# Mutating a minibinder against a Turicibacter cupin

The target was a cupin from Turicibacter.

Target sequence: MQNQTQVVNLNFLNDRKEIVTSNEKYKCVYFNFEVGDGLAKHRHEGYATVLVLKGAVKMTFETENLPLAPENIFELSENMMLSFDARVVHDLVAQAPSQVLVTISERLS

Starting binder: SEERERAAELLEALSEEFQRIKEEIDDNGGRATPAQLARLEEIAREIREYFDDFDAYLFVYDDLMKFIARAKALQ

Backbone model:
Amino acid sequence: MQNQTQVVNLNFLNDRKEIVTSNEKYKCVYFNFEVGDGLAKHRHEGYATVLVLKGAVKMTFETENLPLAPENIFELSENMMLSFDARVVHDLVAQAPSQVLVTISERLS
Amino acid sequence: SEERERAAELLEALSEEFQRIKEEIDDNGGRATPAQLARLEEIAREIREYFDDFDAYLFVYDDLMKFIARAKALQ
Repeated sequence: MQNQTQVVNLNFLNDRKEIVTSNEKYKCVYFNFEVGDGLAKHRHEGYATVLVLKGAVKMTFETENLPLAPENIFELSENMMLSFDARVVHDLVAQAPSQVLVTISERLS
Repeated sequence: SEERERAAELLEALSEEFQRIKEEIDDNGGRATPAQLARLEEIAREIREYFDDFDAYLFVYDDLMKFIARAKALQ
């Protein structure tokens, strides 16, 4: 295990997917999405945030009853962040060219 | 496309199978059988093949590999 302090300038991350940092407690991934691109429907352990730095995305969370019900759909634009339980099935679709920072964390003690 | 749609269905099915096996292992005090571990490792290999096309499954894979490591440690 390595405890390393570093600065990452997101303006220099141009690939579709860039791992910003990863360790035993959290992972932070930066995405450059084109319109219609995104993260396919999935779920995993942990708690997550999605921060929109530029553009706009739509996130849909699936519940047993009504996966497309309005209360399960979140539209995020620049400088908006959604915090959620990643164990709920979710997807993300870019509505515009978007720069998105995703953080996934285990419970901090 | 039909090929991409089929891949998405496969990934969803593999992810749900992982969750079912995980529940079985958790219900058994965290102890996995060799068959359960072998299947989890197979699921991990299949999911990894799709990273370039399905970036979300990076997160699923990380979760799965951590679970496998923990299950092996309890053997």

Every structure and outcome described here was computed, and none rests on a binding measurement.

## Round 1: p.Ala56Met

Ala56, in the binder's third helix, sat against target residues Leu39 and His42. With methionine there, the design ranked worse than the start, which remained the incumbent. The variant could not be placed reliably on the target, perhaps because this spot had room only for a small side chain.

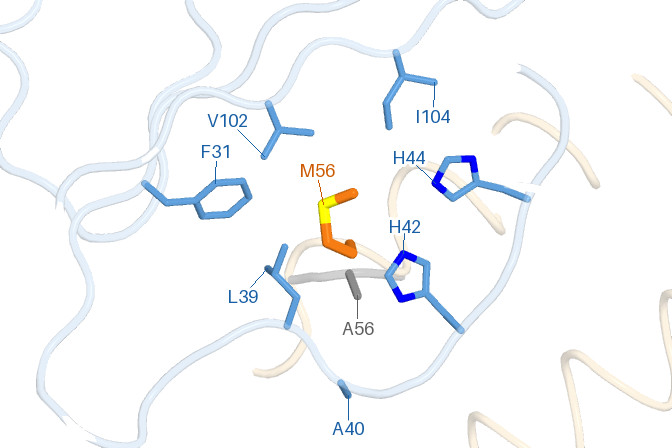
Binder mutation p.Ala56Met near target Leu39 and His42, with the old side chain gray, the new one orange and target residues blue. Only one of the repeated predictions is pictured each time, with dashes for its possible hydrogen bonds; only those that persist from model to model count as bonds in the text.

## Round 2: p.Asp55Gln and p.Phe59Trp

In the same helix, Asp55 formed salt bridges with target Arg16 and Lys17 and touched Phe31, while binder Phe59 lay against target Val29, Phe31, His44, Val102 and Ile104. Mutating both produced a design that ranked far worse. No dependable binding geometry emerged. Tryptophan may have overfilled the largely hydrophobic patch, but the two mutations were not tested separately.

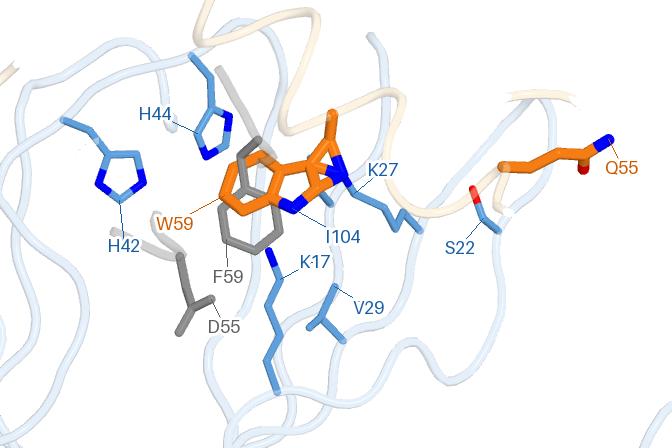
Mutations p.Asp55Gln and p.Phe59Trp, with target Lys17, Val29, His44 and Ile104.

## Round 3: p.Glu16Gln

Glu16, in the binder's first helix, made a salt bridge with target Arg43. Swapping it for glutamine left the ranking about the same, and the incumbent stayed. Gln16 held no lasting contact, but binder Gln19 gained a hydrogen bond to Arg43, which may have compensated.

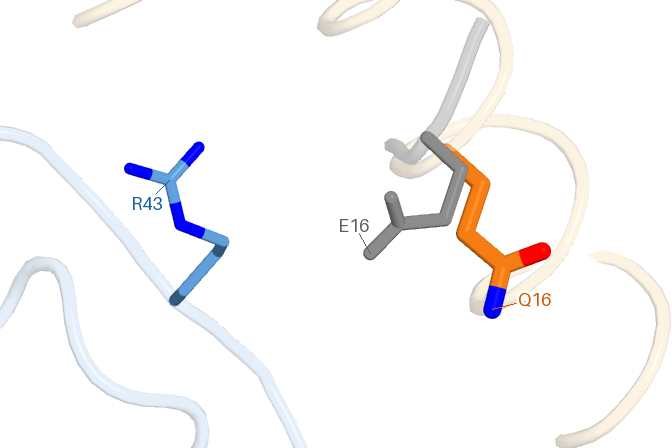
Mutation p.Glu16Gln beside target Arg43.

## Round 4: p.Phe54Ser

The binder's loop residue Phe54 only grazed target Ala40. Its serine variant ranked worse, and its placement on the target was uncertain. So faint a contact hardly explains the loss; the ring may instead have supported the binder's own fold.

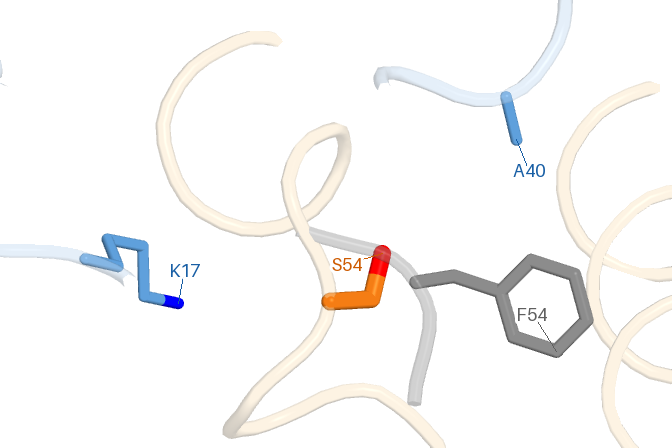
Mutation p.Phe54Ser near target Lys17 and Ala40.

## Round 5: p.Glu12Ser and p.Val60Asp

Glu12 in helix 1 formed a salt bridge with target Lys41, and Val60 in helix 3 rested on target His42. The double mutant was predicted to bind more weakly and gave no trustworthy model of the complex. Losing the charge pair, burying a carboxylate, or both could have been responsible.

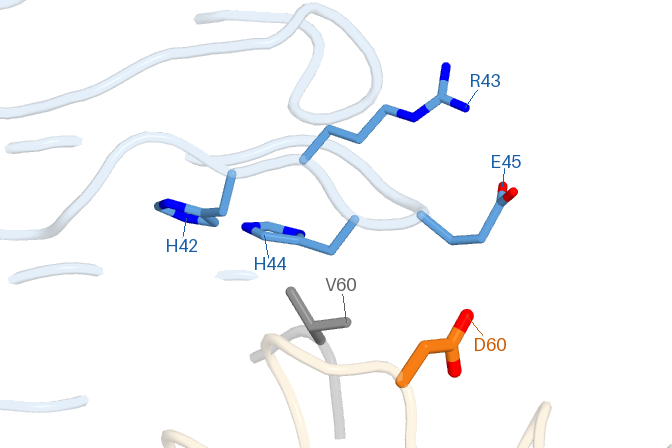
Mutation p.Val60Asp beside target His42, Arg43, His44 and Glu45.

## Round 6: p.Asp52Trp

Asp52, in the binder's second helix, had no consistent partner on the target. Tryptophan here ranked better, and this variant became the incumbent. Trp52 found no consistent partner either, so the contacts left the gain unexplained.

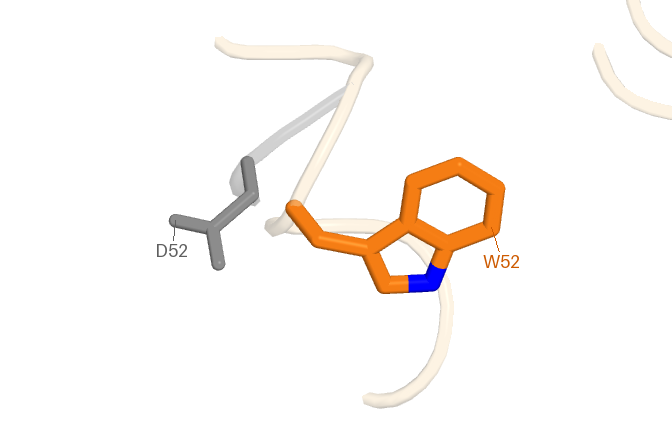
Mutation p.Asp52Trp, with no target residue close enough to draw.

## Round 7: p.Glu12Phe

Binder Glu12 lay along target Lys41 and paired with its charge. With phenylalanine in its place, the design was predicted to bind far more tightly and took over as incumbent. Phe12 nestled against target Lys41, His42 and Val89. A lysine's hydrocarbon stem, a histidine ring and a valine offer plenty of nonpolar surface, and covering it was probably worth more than the salt bridge.

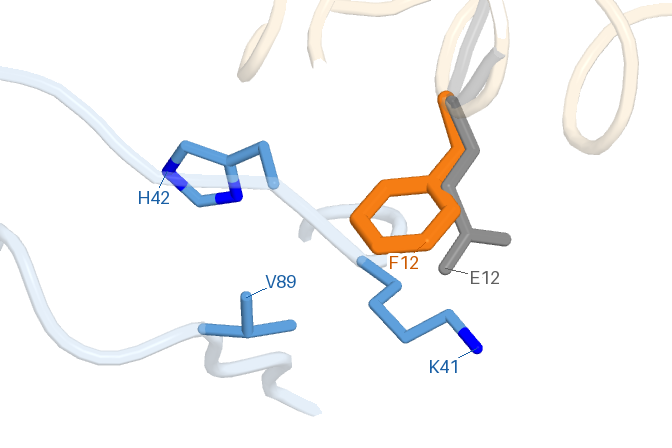
Mutation p.Glu12Phe among target Lys41, His42 and Val89.

## Round 8: p.Glu16Thr

The incumbent's Glu16 still bridged to target Arg43. Threonine at this position ranked far worse, with no convincing bound arrangement. Besides removing the charge, it introduced a short, beta-branched side chain that may have unsettled the helix.

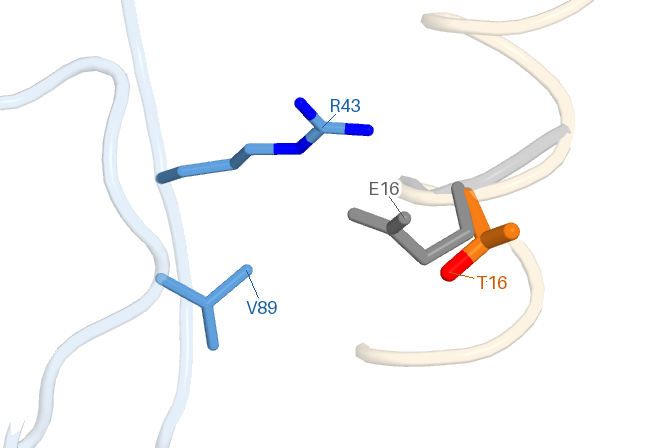
Mutation p.Glu16Thr, laid onto the earlier design's pose, near target Arg43 and Val89.

## Round 9: p.Lys22Met

Further along helix 1, Lys22 formed a salt bridge with target Glu45. The methionine variant was predicted to bind far more weakly. Met22 merely brushed Glu45, suggesting that a long side chain was of little use without the positive charge.

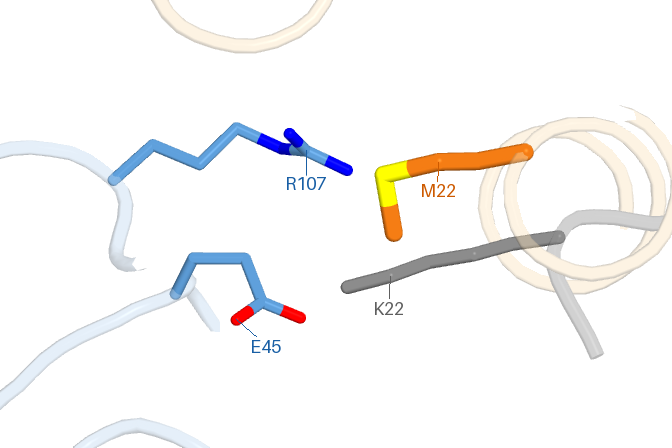
Mutation p.Lys22Met near target Glu45 and Arg107.

## Round 10: p.Trp52Asp

Binder Trp52, which made no persistent target contact, went back to aspartate. The ranking was essentially unchanged, and the incumbent kept its tryptophan. Asp52 also stayed unengaged, so whatever tryptophan had offered earlier seemed dispensable with Phe12 present.

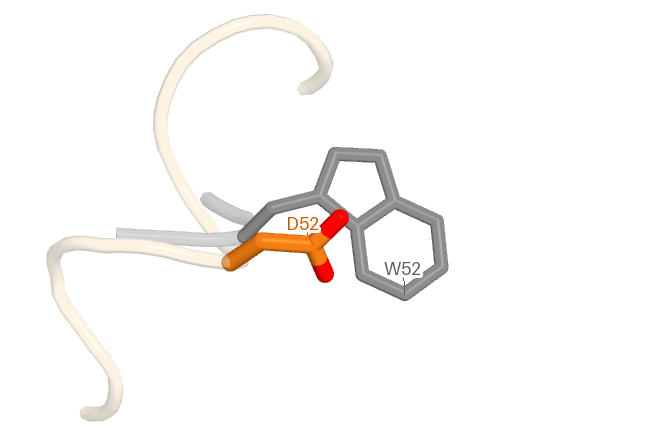
Mutation p.Trp52Asp, with no target residue within drawing range.

## Round 11: p.Glu16Gln

Binder Glu16, the partner of target Arg43, again became glutamine, now alongside Phe12 and Trp52. This time the design ranked worse. Gln16 had no stable contact, and binder Asp63 came close to the like charge of target Glu45. The Gln19 hydrogen bond gained in round 3 did not appear as a new contact, so the lost salt bridge may have gone uncompensated.

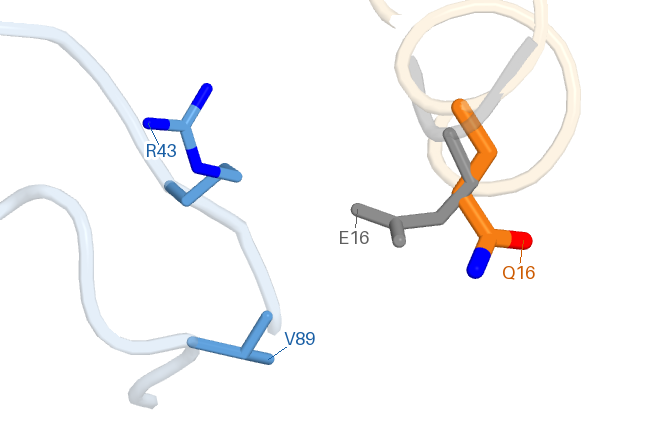
Mutation p.Glu16Gln with target Arg43 and Val89.

## Round 12: p.Phe12Ser

Serine replaced binder Phe12, whose ring covered target Lys41, His42 and Val89. Predicted binding was far weaker, and no reliable pose was found. A small polar group presumably could not cover that surface, consistent with round 7.

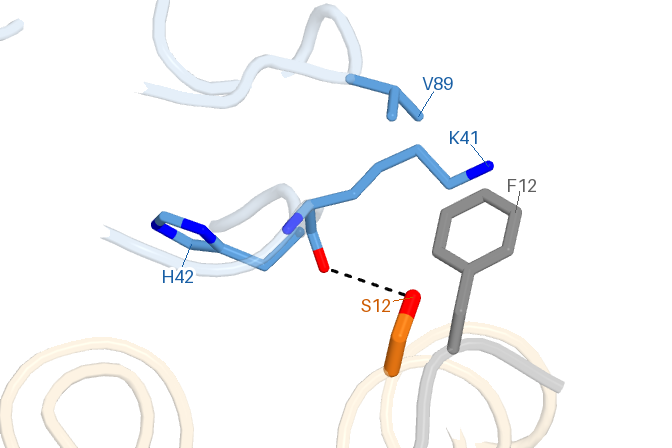
Mutation p.Phe12Ser facing target Lys41, His42 and Val89.

## Round 13: p.Ala8Ile and p.Tyr57Arg

Ala8 in helix 1 lightly touched target Ala40, while Tyr57 in helix 3 hydrogen-bonded to the backbone of target Lys41 and leaned on His42. Together, the mutations ranked far worse.

Ile8 pressed against Ala40, but Arg57 made no sustained contact. Binder Ala56, Phe59 and Val60 lost their packing with target Leu39, Phe31 and His42, respectively, although binder Glu9 gained a salt bridge to Lys41 and Phe59 reached His42. Removing the tyrosine may have shifted helix 3, but neither mutation was isolated.

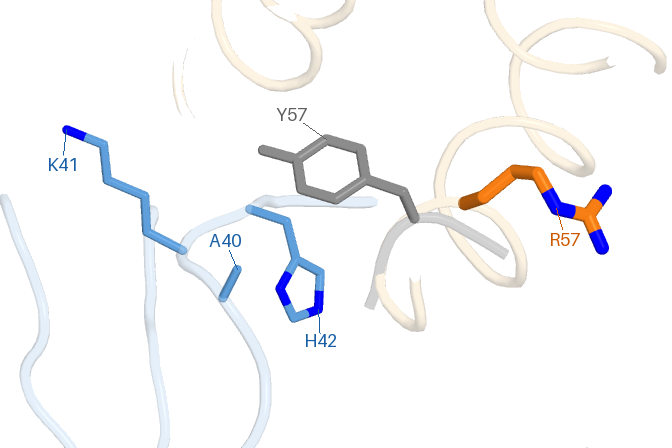
Mutation p.Tyr57Arg beside target Ala40, Lys41 and His42.

## Round 14: p.Val60Met and p.Lys72Arg

In helix 3, Val60 contacted target His42, whereas Lys72 had no regular target partner. This pair of mutations ranked far worse than the incumbent.

Met60 only skimmed target Arg43 and His44, and Arg72 remained uninvolved. Binder Lys22 lost its salt bridge to Glu45, and binder Asp55 and Ala56 lost packing with target Lys17 and Leu39. The longer methionine may have wedged the surfaces apart, though an effect of Arg72 could not be excluded.

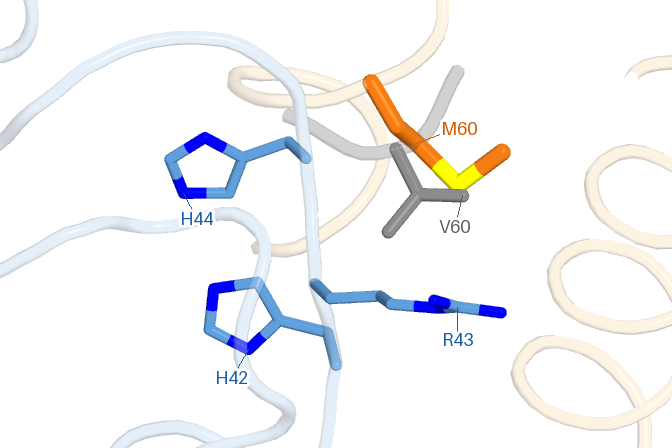
Mutation p.Val60Met near target His42, Arg43 and His44.

## Round 15: p.Trp52Asp and p.Asp55Leu

Binder Trp52 still lacked a firm contact, while Asp55 formed salt bridges with target Arg16 and Lys17 and lay against Lys17 and Phe31. The double mutant ranked better and became the incumbent.

Leu55 tucked against target Arg16, Lys17 and Phe31. Binder Asp52 and Asp53 gained backbone hydrogen bonds to Arg16, and binder Phe59 reached target Lys27. Since p.Trp52Asp alone had been neutral, leucine probably drove the gain by covering the aromatic ring and the stems of the basic residues, though it may have needed Asp52 alongside it.

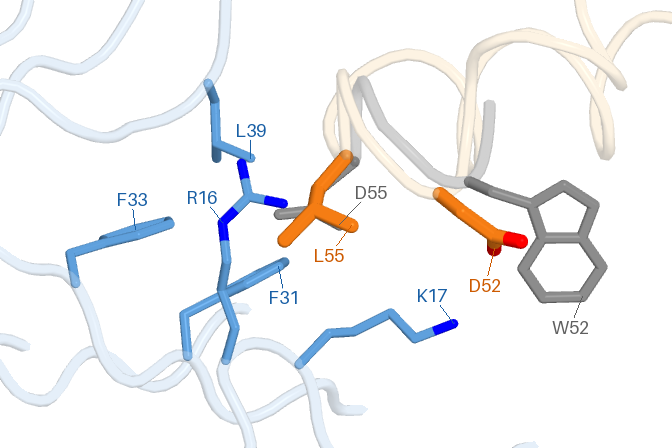
Mutations p.Trp52Asp and p.Asp55Leu, with target Arg16, Lys17 and Phe31.

## Round 16: p.Ser15Glu

Ser15 in helix 1 made only glancing contact with target Arg43. With glutamate there, the design ranked worse, leaving the incumbent in place. Glu15 lay against Arg43 and formed a salt bridge with it, but binder Glu16 lost its own. The neighbouring acids apparently competed for the same arginine.

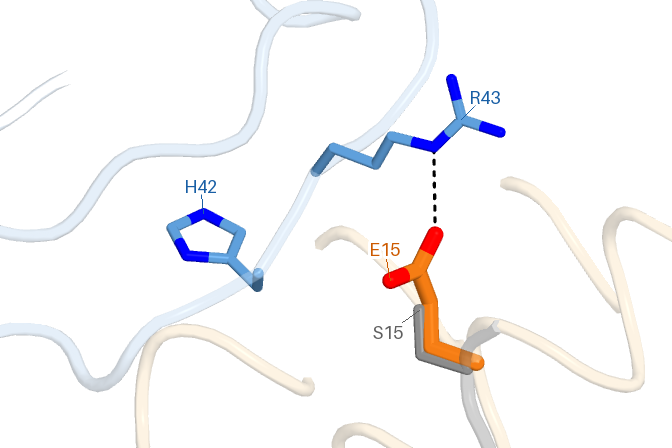
Mutation p.Ser15Glu beside target His42 and Arg43.

## The final design

The best design was the variant from round 15, which ranked far better than the start and had a confidently predicted interface. With position 52 back to aspartate, it carried only p.Glu12Phe and p.Asp55Leu.

Final binder: SEERERAAELLFALSEEFQRIKEEIDDNGGRATPAQLARLEEIAREIREYFDDFLAYLFVYDDLMKFIARAKALQ

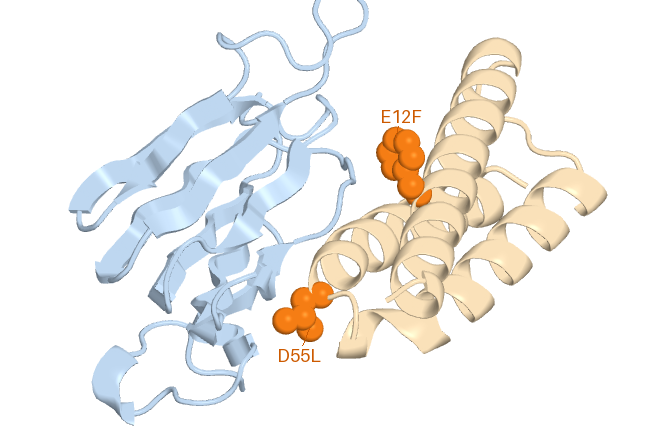
The final complex, with the target pale blue, the binder pale orange and side chains that differ from the start as orange spheres.

## What this target wants from a binder

The predictions favored hydrophobic side chains where the target's basic residues bordered nonpolar surface: phenylalanine at binder position 12, against Lys41, His42 and Val89, and probably leucine at 55, against Arg16, Lys17 and Phe31. Binder Ala56, Tyr57, Phe59 and Val60 formed the core of the modelled interface. Position 56 appeared to need a small residue, while the case for keeping the aromatics at 57 and 59 and the compact valine at 60 rested on double mutants.

Charge was favored at binder Glu16 and Lys22, opposite target Arg43 and Glu45. The final model also paired binder Asp62 and Lys66 with target Lys27 and Glu106, though neither position was varied.

The predictions argued against neutralizing Glu16 or Lys22, adding a rival acid at 15, or shrinking Phe12 or Phe54 to serine. Extra bulk or charge in the core also looked best avoided.